A nanobody against Gemella mini-ribonuclease 3

The binder, a 112-residue nanobody, covers a surface of Gemella mini-ribonuclease 3 made of neighboring helices and a loop, where nonpolar side chains lie among charged ones. Every statement about binding comes from a computed assessment of a modelled interface, so neither structures nor outcomes are measured.

Target sequence: MEKAITFKFTEKNFDNPKQMQALTLAYIGDSIYDIISREYIMKHHLGKINDLHHTVSTIVSARAQARFMMYLLEENFLTEEEKKIYNRAKNQKNNSKAKNSSIMEYKLATGLEAVFGYLYLEKNFERLEEMFNHIIKFYEKKQ

Starting nanobody: EVQLVESGGGLVQAGGSLRLSCVASGITIEDDMMAWYRQPPGNERDWVATIYDDLTLYADSVKGRFTVSRDNAKNTLYLQMNSLEPEDTATYYCWDDETDIWGQGTLVTVSS

Structure prediction before any mutation:
Amino acid sequence: MEKAITFKFTEKNFDNPKQMQALTLAYIGDSIYDIISREYIMKHHLGKINDLHHTVSTIVSARAQARFMMYLLEENFLTEEEKKIYNRAKNQKNNSKAKNSSIMEYKLATGLEAVFGYLYLEKNFERLEEMFNHIIKFYEKKQ
Amino acid sequence: EVQLVESGGGLVQAGGSLRLSCVASGITIEDDMMAWYRQPPGNERDWVATIYDDLTLYADSVKGRFTVSRDNAKNTLYLQMNSLEPEDTATYYCWDDETDIWGQGTLVTVSS
């Protein structure tokens, strides 16, 4: 059965998520991915709050997100539209001076967040769930 | 001091194969995201392949022909290039994401 997460803060959908800036999509996607990940952990990992903090980082960190994005790309799991969103996010030229660590890791993680943000704003919750479940299959196999 | 040193380039006929090596010193590359790039004569540097742990990605132009791999015991990144085409002619560079260090490059020339 379809289940939409619909907040009543605004009365209308975003007009054209495809055309939104990639970093804006990543902005909301960061929160959506984080919420979904924490709910998954709460349902599957009973334990003290300190254990939850450690477990959360294995799914939501930039390193984890980068690995999950590489997995999705290697599997050719993304649709053509999702690939366009990912590529725009990865190629954003808002970086200041290059830092000495993890430049590609950041780009991959930002790409994952942008795709999640895109799917959320499109209200494509079925695809959002499908993508997260696919990521979790990879995560659980590596445990 | 951190260095990446590529080797294995040379002249090869179309359809041939070469294996490039990138030996790292001053760092351990085992867990690093690393990549191969190439710069064709008179052109911009293009991404070729990336490796991160056991995951790999390839540019469409080389998928199925090139394989990136890593030997942690030798602290060395490899690029196996098969079915080479004249369009593969370029200087090939390895790159480490964590340090943002590039090698000096190794020239590959593919003749028709």

Numbering runs sequentially along each chain and follows no antibody scheme. At the start, the binder's CDR2 loop lies against target R63, R67, M70, Y71, L73 and K142, while its CDR1 and CDR3 meet the helix containing target M104. All changes are in the binder, and each mutant is compared with the parent, the best design so far.

Q: What does L57R+D100E do?

A: It is predicted to diminish binding. In CDR2, L57 touches target M70 and L73, whereas arginine keeps only L73. In CDR3, E100 gains a salt bridge to target K97, but binder W95 loses target M104. Charge on a nonpolar patch may be the cost, though the changes are not separated.

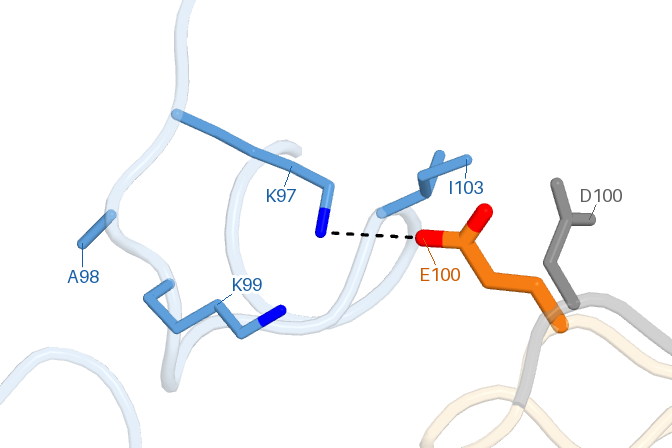
D100E near target K97, A98, K99 and I103, with the old side chain gray, the new one orange and target residues blue. Only one of the repeated predictions is pictured each time, with dashes for its possible hydrogen bonds; the text goes by what most predictions agree on, which may be fewer bonds.

Q: How does D53E, in CDR2, fare?

A: Predicted binding is about the same. The longer acid trades a salt bridge with target R67 for one with K142, plausibly an even exchange. The parent stays.

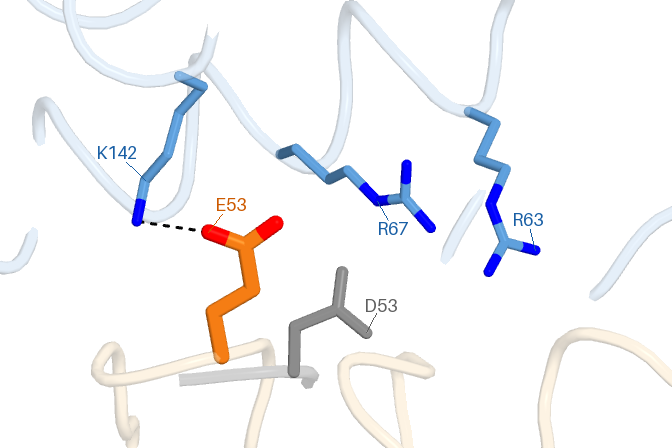
D53E with target R63, R67 and K142.

Q: What about I51S+E98A?

A: This mutant outperforms in silico and becomes the parent. Position 51 in CDR2 has no lasting target contact either way, and position 98 in CDR3 only grazes the target loop at S102. Binder D97 gains a hydrogen bond to S102, so a smaller neighbor may help it settle, but neither change is tested alone.

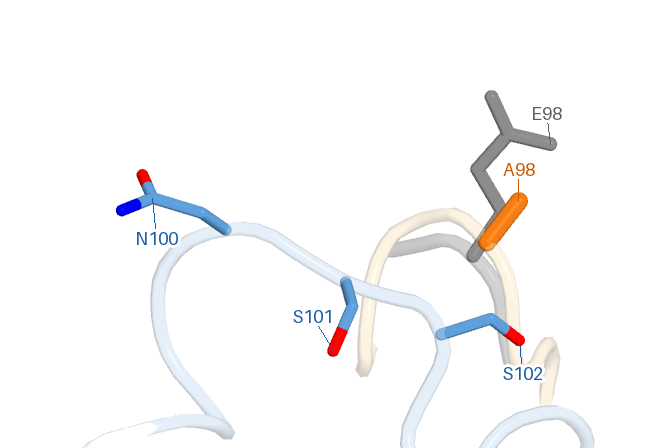
E98A beside target N100, S101 and S102.

Q: What follows from D97M?

A: The predicted effect is strongly negative. The parent's D97 hydrogen-bonds to target S102 and to the backbone of I103, M104 and E105, where a helix begins. Exposed backbone NH groups at a helix start suit a carboxylate. Methionine probably cannot satisfy them, and no reliable pose emerges.

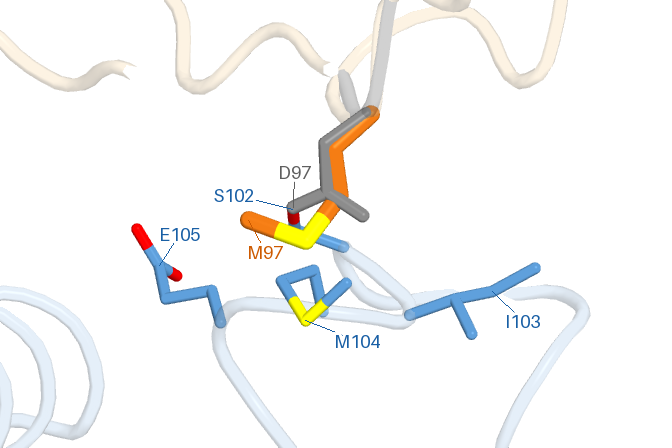
D97M, laid onto the parent's pose, with target S102, I103, M104 and E105.

Q: How does L57N+D97P compare?

A: It underperforms badly in silico, and the model cannot place it with confidence. Asparagine puts a polar group where leucine meets target M70, L73 and E74, while proline removes the carboxylate at the helix start. Either could be responsible.

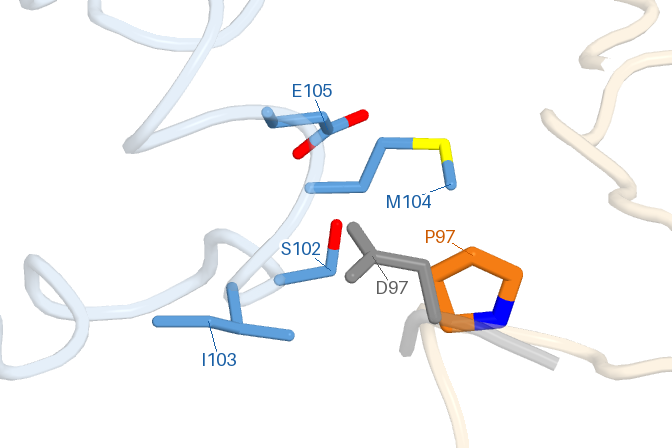
D97P with target S102, I103, M104 and E105.

Q: What does D31E do in CDR1?

A: Predicted binding hardly moves. Both residues hydrogen-bond to target R63 through their own backbone, which probably makes side-chain length unimportant. The change is not kept.

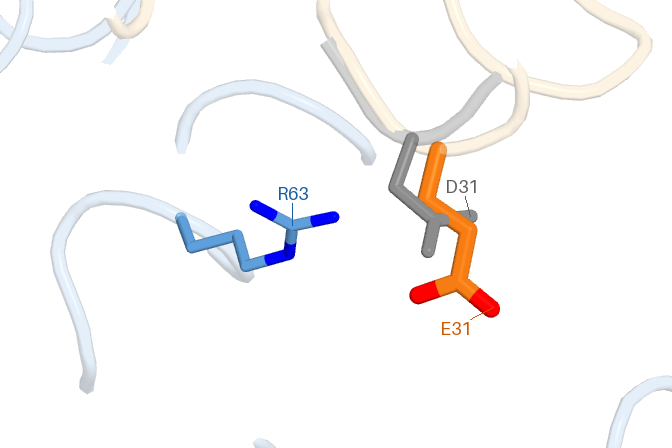
D31E beside target R63.

Q: What is the effect of A98V?

A: The change is predicted to diminish binding. Alanine brushes target S102, and valine brushes N100 and S101 instead. Binder D97 loses its bond to the backbone of target E105, suggesting that extra bulk next door disturbs it.

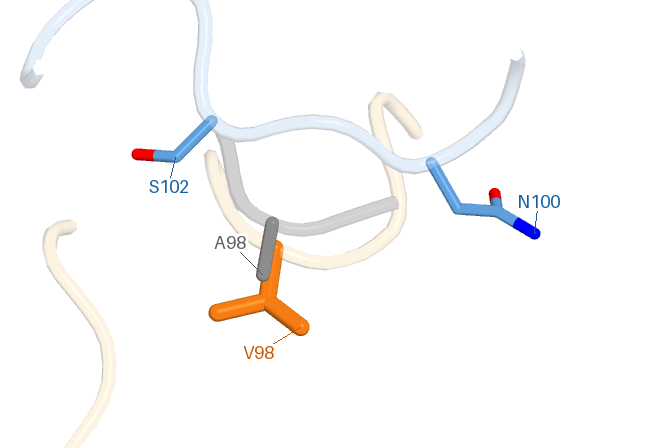
A98V near target N100 and S102.

Q: And S51I+A98D?

A: This mutant falls far below the parent in silico. The restored I51 still makes no stable contact. D98 forms a salt bridge with target R67, but the pose shifts, and binder D97 loses target M104 and its E105 backbone bond while nearing E105's negative charge. The new bridge seems not to repay that disruption.

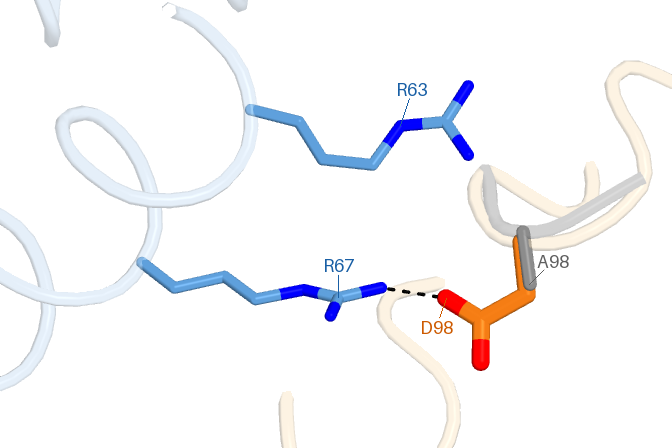
A98D with target R63 and R67, the parent laid onto the new pose.

Q: How does D32E+D53E fare?

A: The pair is predicted to boost binding, and both changes are carried forward. E53 keeps the salt bridge to target R67 and now also lies against that side chain, perhaps helped by its extra methylene. Position 32 in CDR1 has no persistent contact before or after. D53E alone made no difference in an earlier parent, so the credit cannot be assigned.

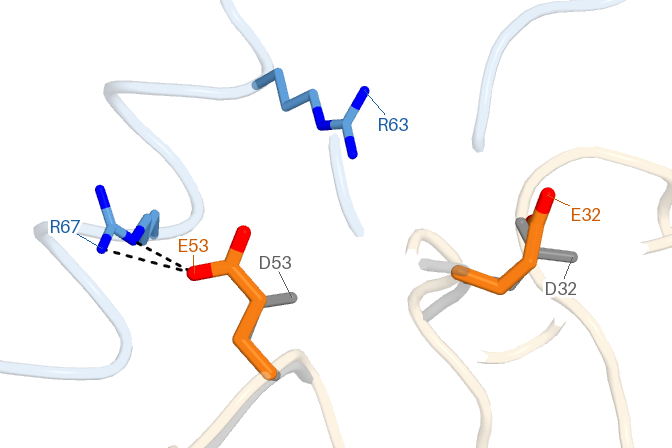
D53E+D32E, with target R63 and R67.

Q: What happens with L57F+D97Q?

A: The predicted effect is sharply negative, with no trustworthy pose. Phenylalanine enlarges the side chain facing target M70, L73 and E74, and glutamine offers the target's helix start a longer, uncharged group. This mutant cannot tell the two effects apart.

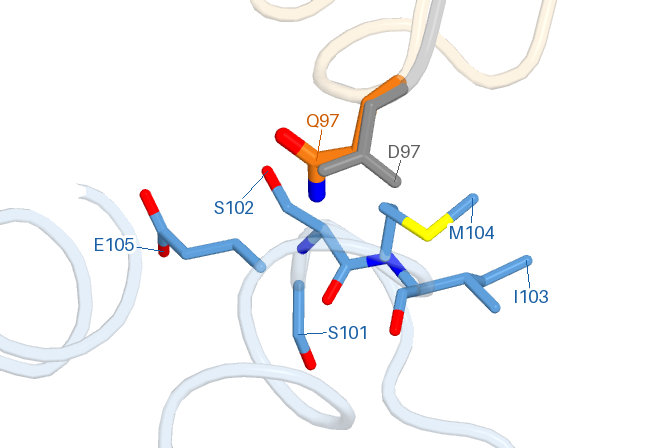
D97Q, laid onto the parent's pose, with target S101, S102, I103, M104 and E105.

Q: What does D97N do?

A: It is predicted to diminish binding greatly. Asparagine keeps the hydrogen bond to target S102 and touches E105, but all the bonds to the backbone of I103, M104 and E105 disappear. Since it is nearly aspartate's shape, the charged pair of acceptor oxygens appears to be what matters.

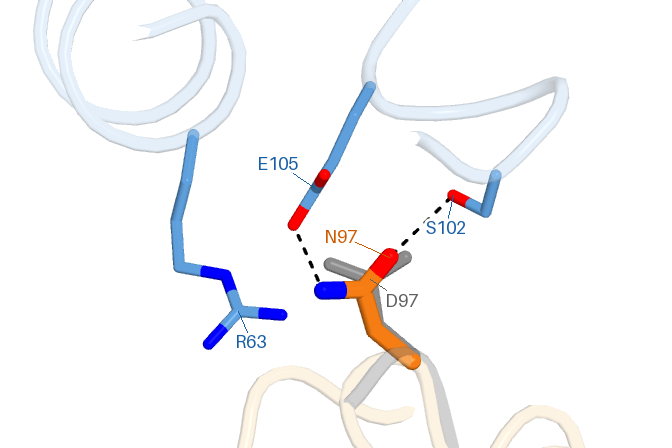
D97N with target R63, S102 and E105, the parent laid onto the new pose.

Q: How does E53K+L55A compare?

A: It underperforms by a wide margin in silico. Position 53 loses its salt bridge to target R67, and position 55 gives up R67, M70 and Y71. In a shifted pose, both touch target E74 instead. Charge reversal beside an arginine and the loss of nonpolar bulk may each contribute.

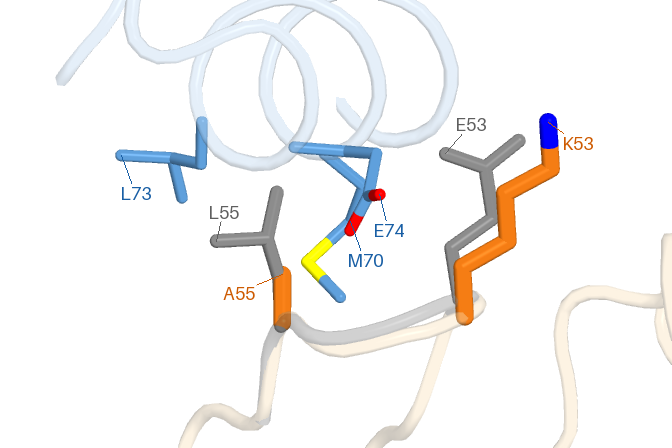
L55A+E53K with target M70, L73 and E74, the parent laid onto the new pose.

Q: What does D31E do in the current parent?

A: Again the predicted effect is neutral. The backbone hydrogen bond to target R63 persists, and the parent keeps D31.

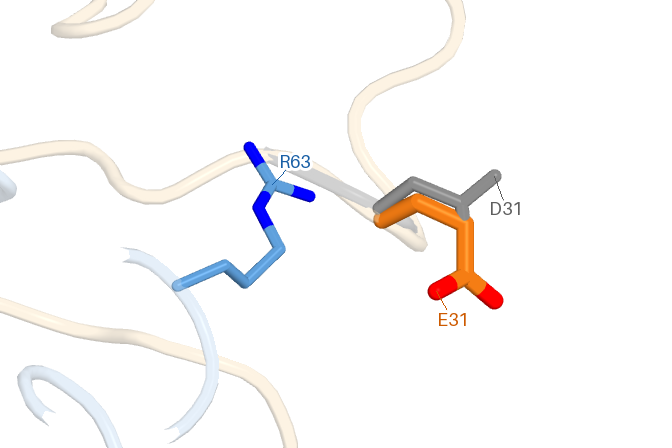
D31E next to target R63.

Q: What about L57F alone?

A: In silico it underperforms severely and has no dependable pose. Leucine fits against target M70, L73 and E74, and a rigid aromatic ring may be too large there. This change thus suffices for a large predicted loss without D97Q.

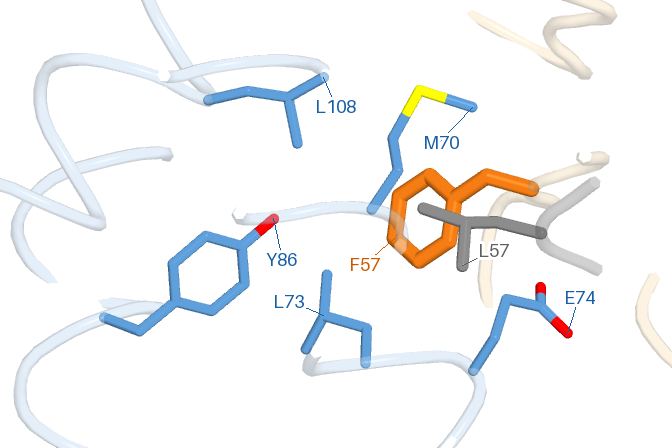
L57F with target M70, L73, E74, Y86 and L108.

Q: What is the effect of D100N?

A: The predicted effect is positive, and this mutant becomes the parent. Aspartate only skims target I103, whereas asparagine rests against the target's own N100 and hydrogen-bonds to its backbone. An amide can donate a hydrogen bond, which may explain the gain. Binder D97 also adds a backbone-to-backbone bond with target S102.

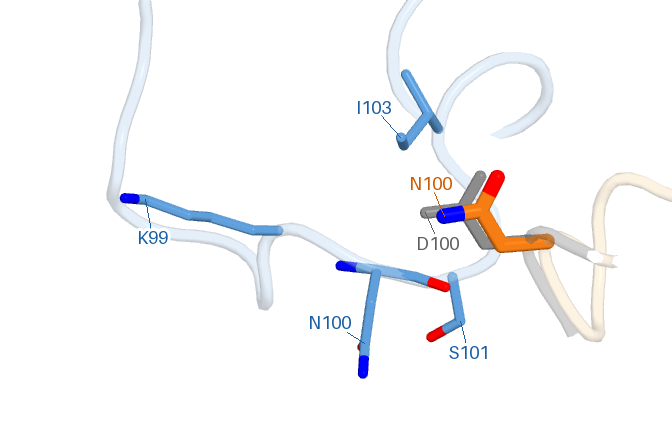
D100N with target K99, N100, S101 and I103.

Q: How does L57V fare?

A: It performs on a par with the parent in silico. Valine loses target E74 but keeps M70 and L73, suggesting that these nonpolar contacts matter more. L57 stays.

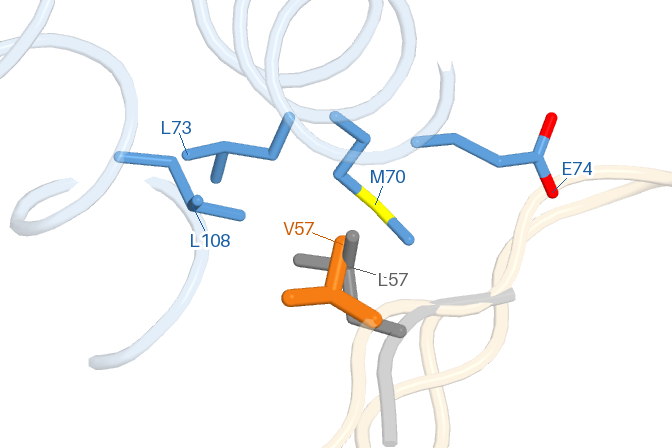
L57V with target M70, L73, E74 and L108.

Q: What follows from E53Y+L55K?

A: Predicted binding is greatly diminished, and no convincing pose is found. Tyrosine removes the acid paired with target R67, while lysine brings positive charge where leucine meets R67, M70 and Y71. Both plausibly hurt, but their shares are unknown.

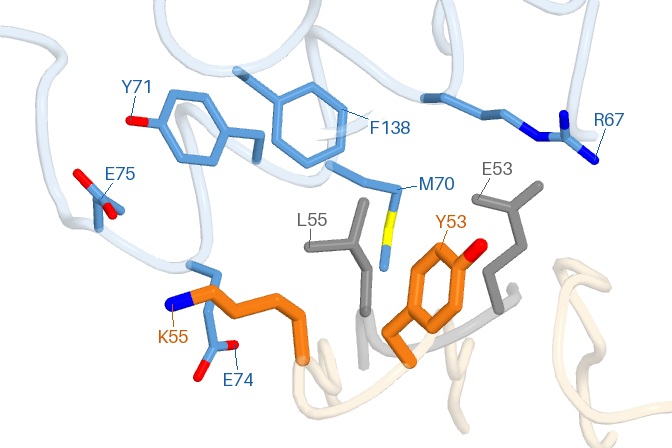
L55K+E53Y with target R67, M70, Y71, E74, E75 and F138.

The best design overall carries D32E+I51S+D53E+E98A+D100N. It far outperforms the starting nanobody in silico, and its interface is predicted with confidence.

Final nanobody: EVQLVESGGGLVQAGGSLRLSCVASGITIEDEMMAWYRQPPGNERDWVATSYEDLTLYADSVKGRFTVSRDNAKNTLYLQMNSLEPEDTATYYCWDDATNIWGQGTLVTVSS

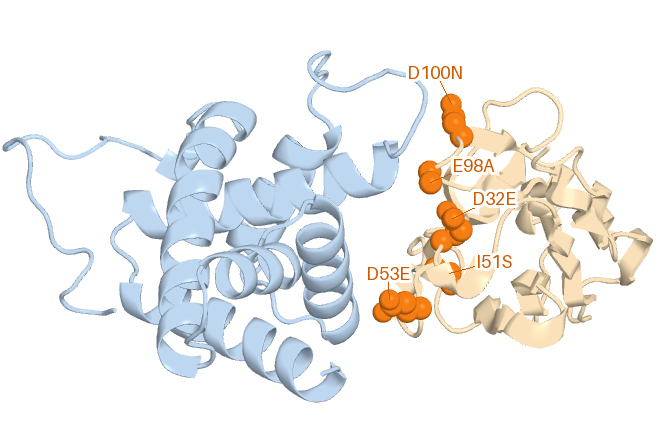
The final complex, with the target pale blue, the binder pale orange and side chains that differ from the start as orange spheres.

The predictions favor, most clearly, aspartate at binder position 97, facing the target backbone from I103 to E105, since even asparagine is a poor substitute. They also favor a small alanine at 98 and an asparagine at 100 that can bond to the target loop. Binder M33 and W95 cover target M104, though neither is varied here.

In CDR2, the predictions favor leucine or valine at 57 against target M70 and L73. They also favor an acid at 53 for target R67 and leucine at 55 for M70 and Y71, although these two are only ever lost together. Binder Y52, lying on target R63, R67 and M70, and D54, paired with target K142, contribute untested contacts. The models argue against replacing D97, crowding it from position 98, putting phenylalanine at 57 and, less certainly, adding positive charge at 53, 55 or 57.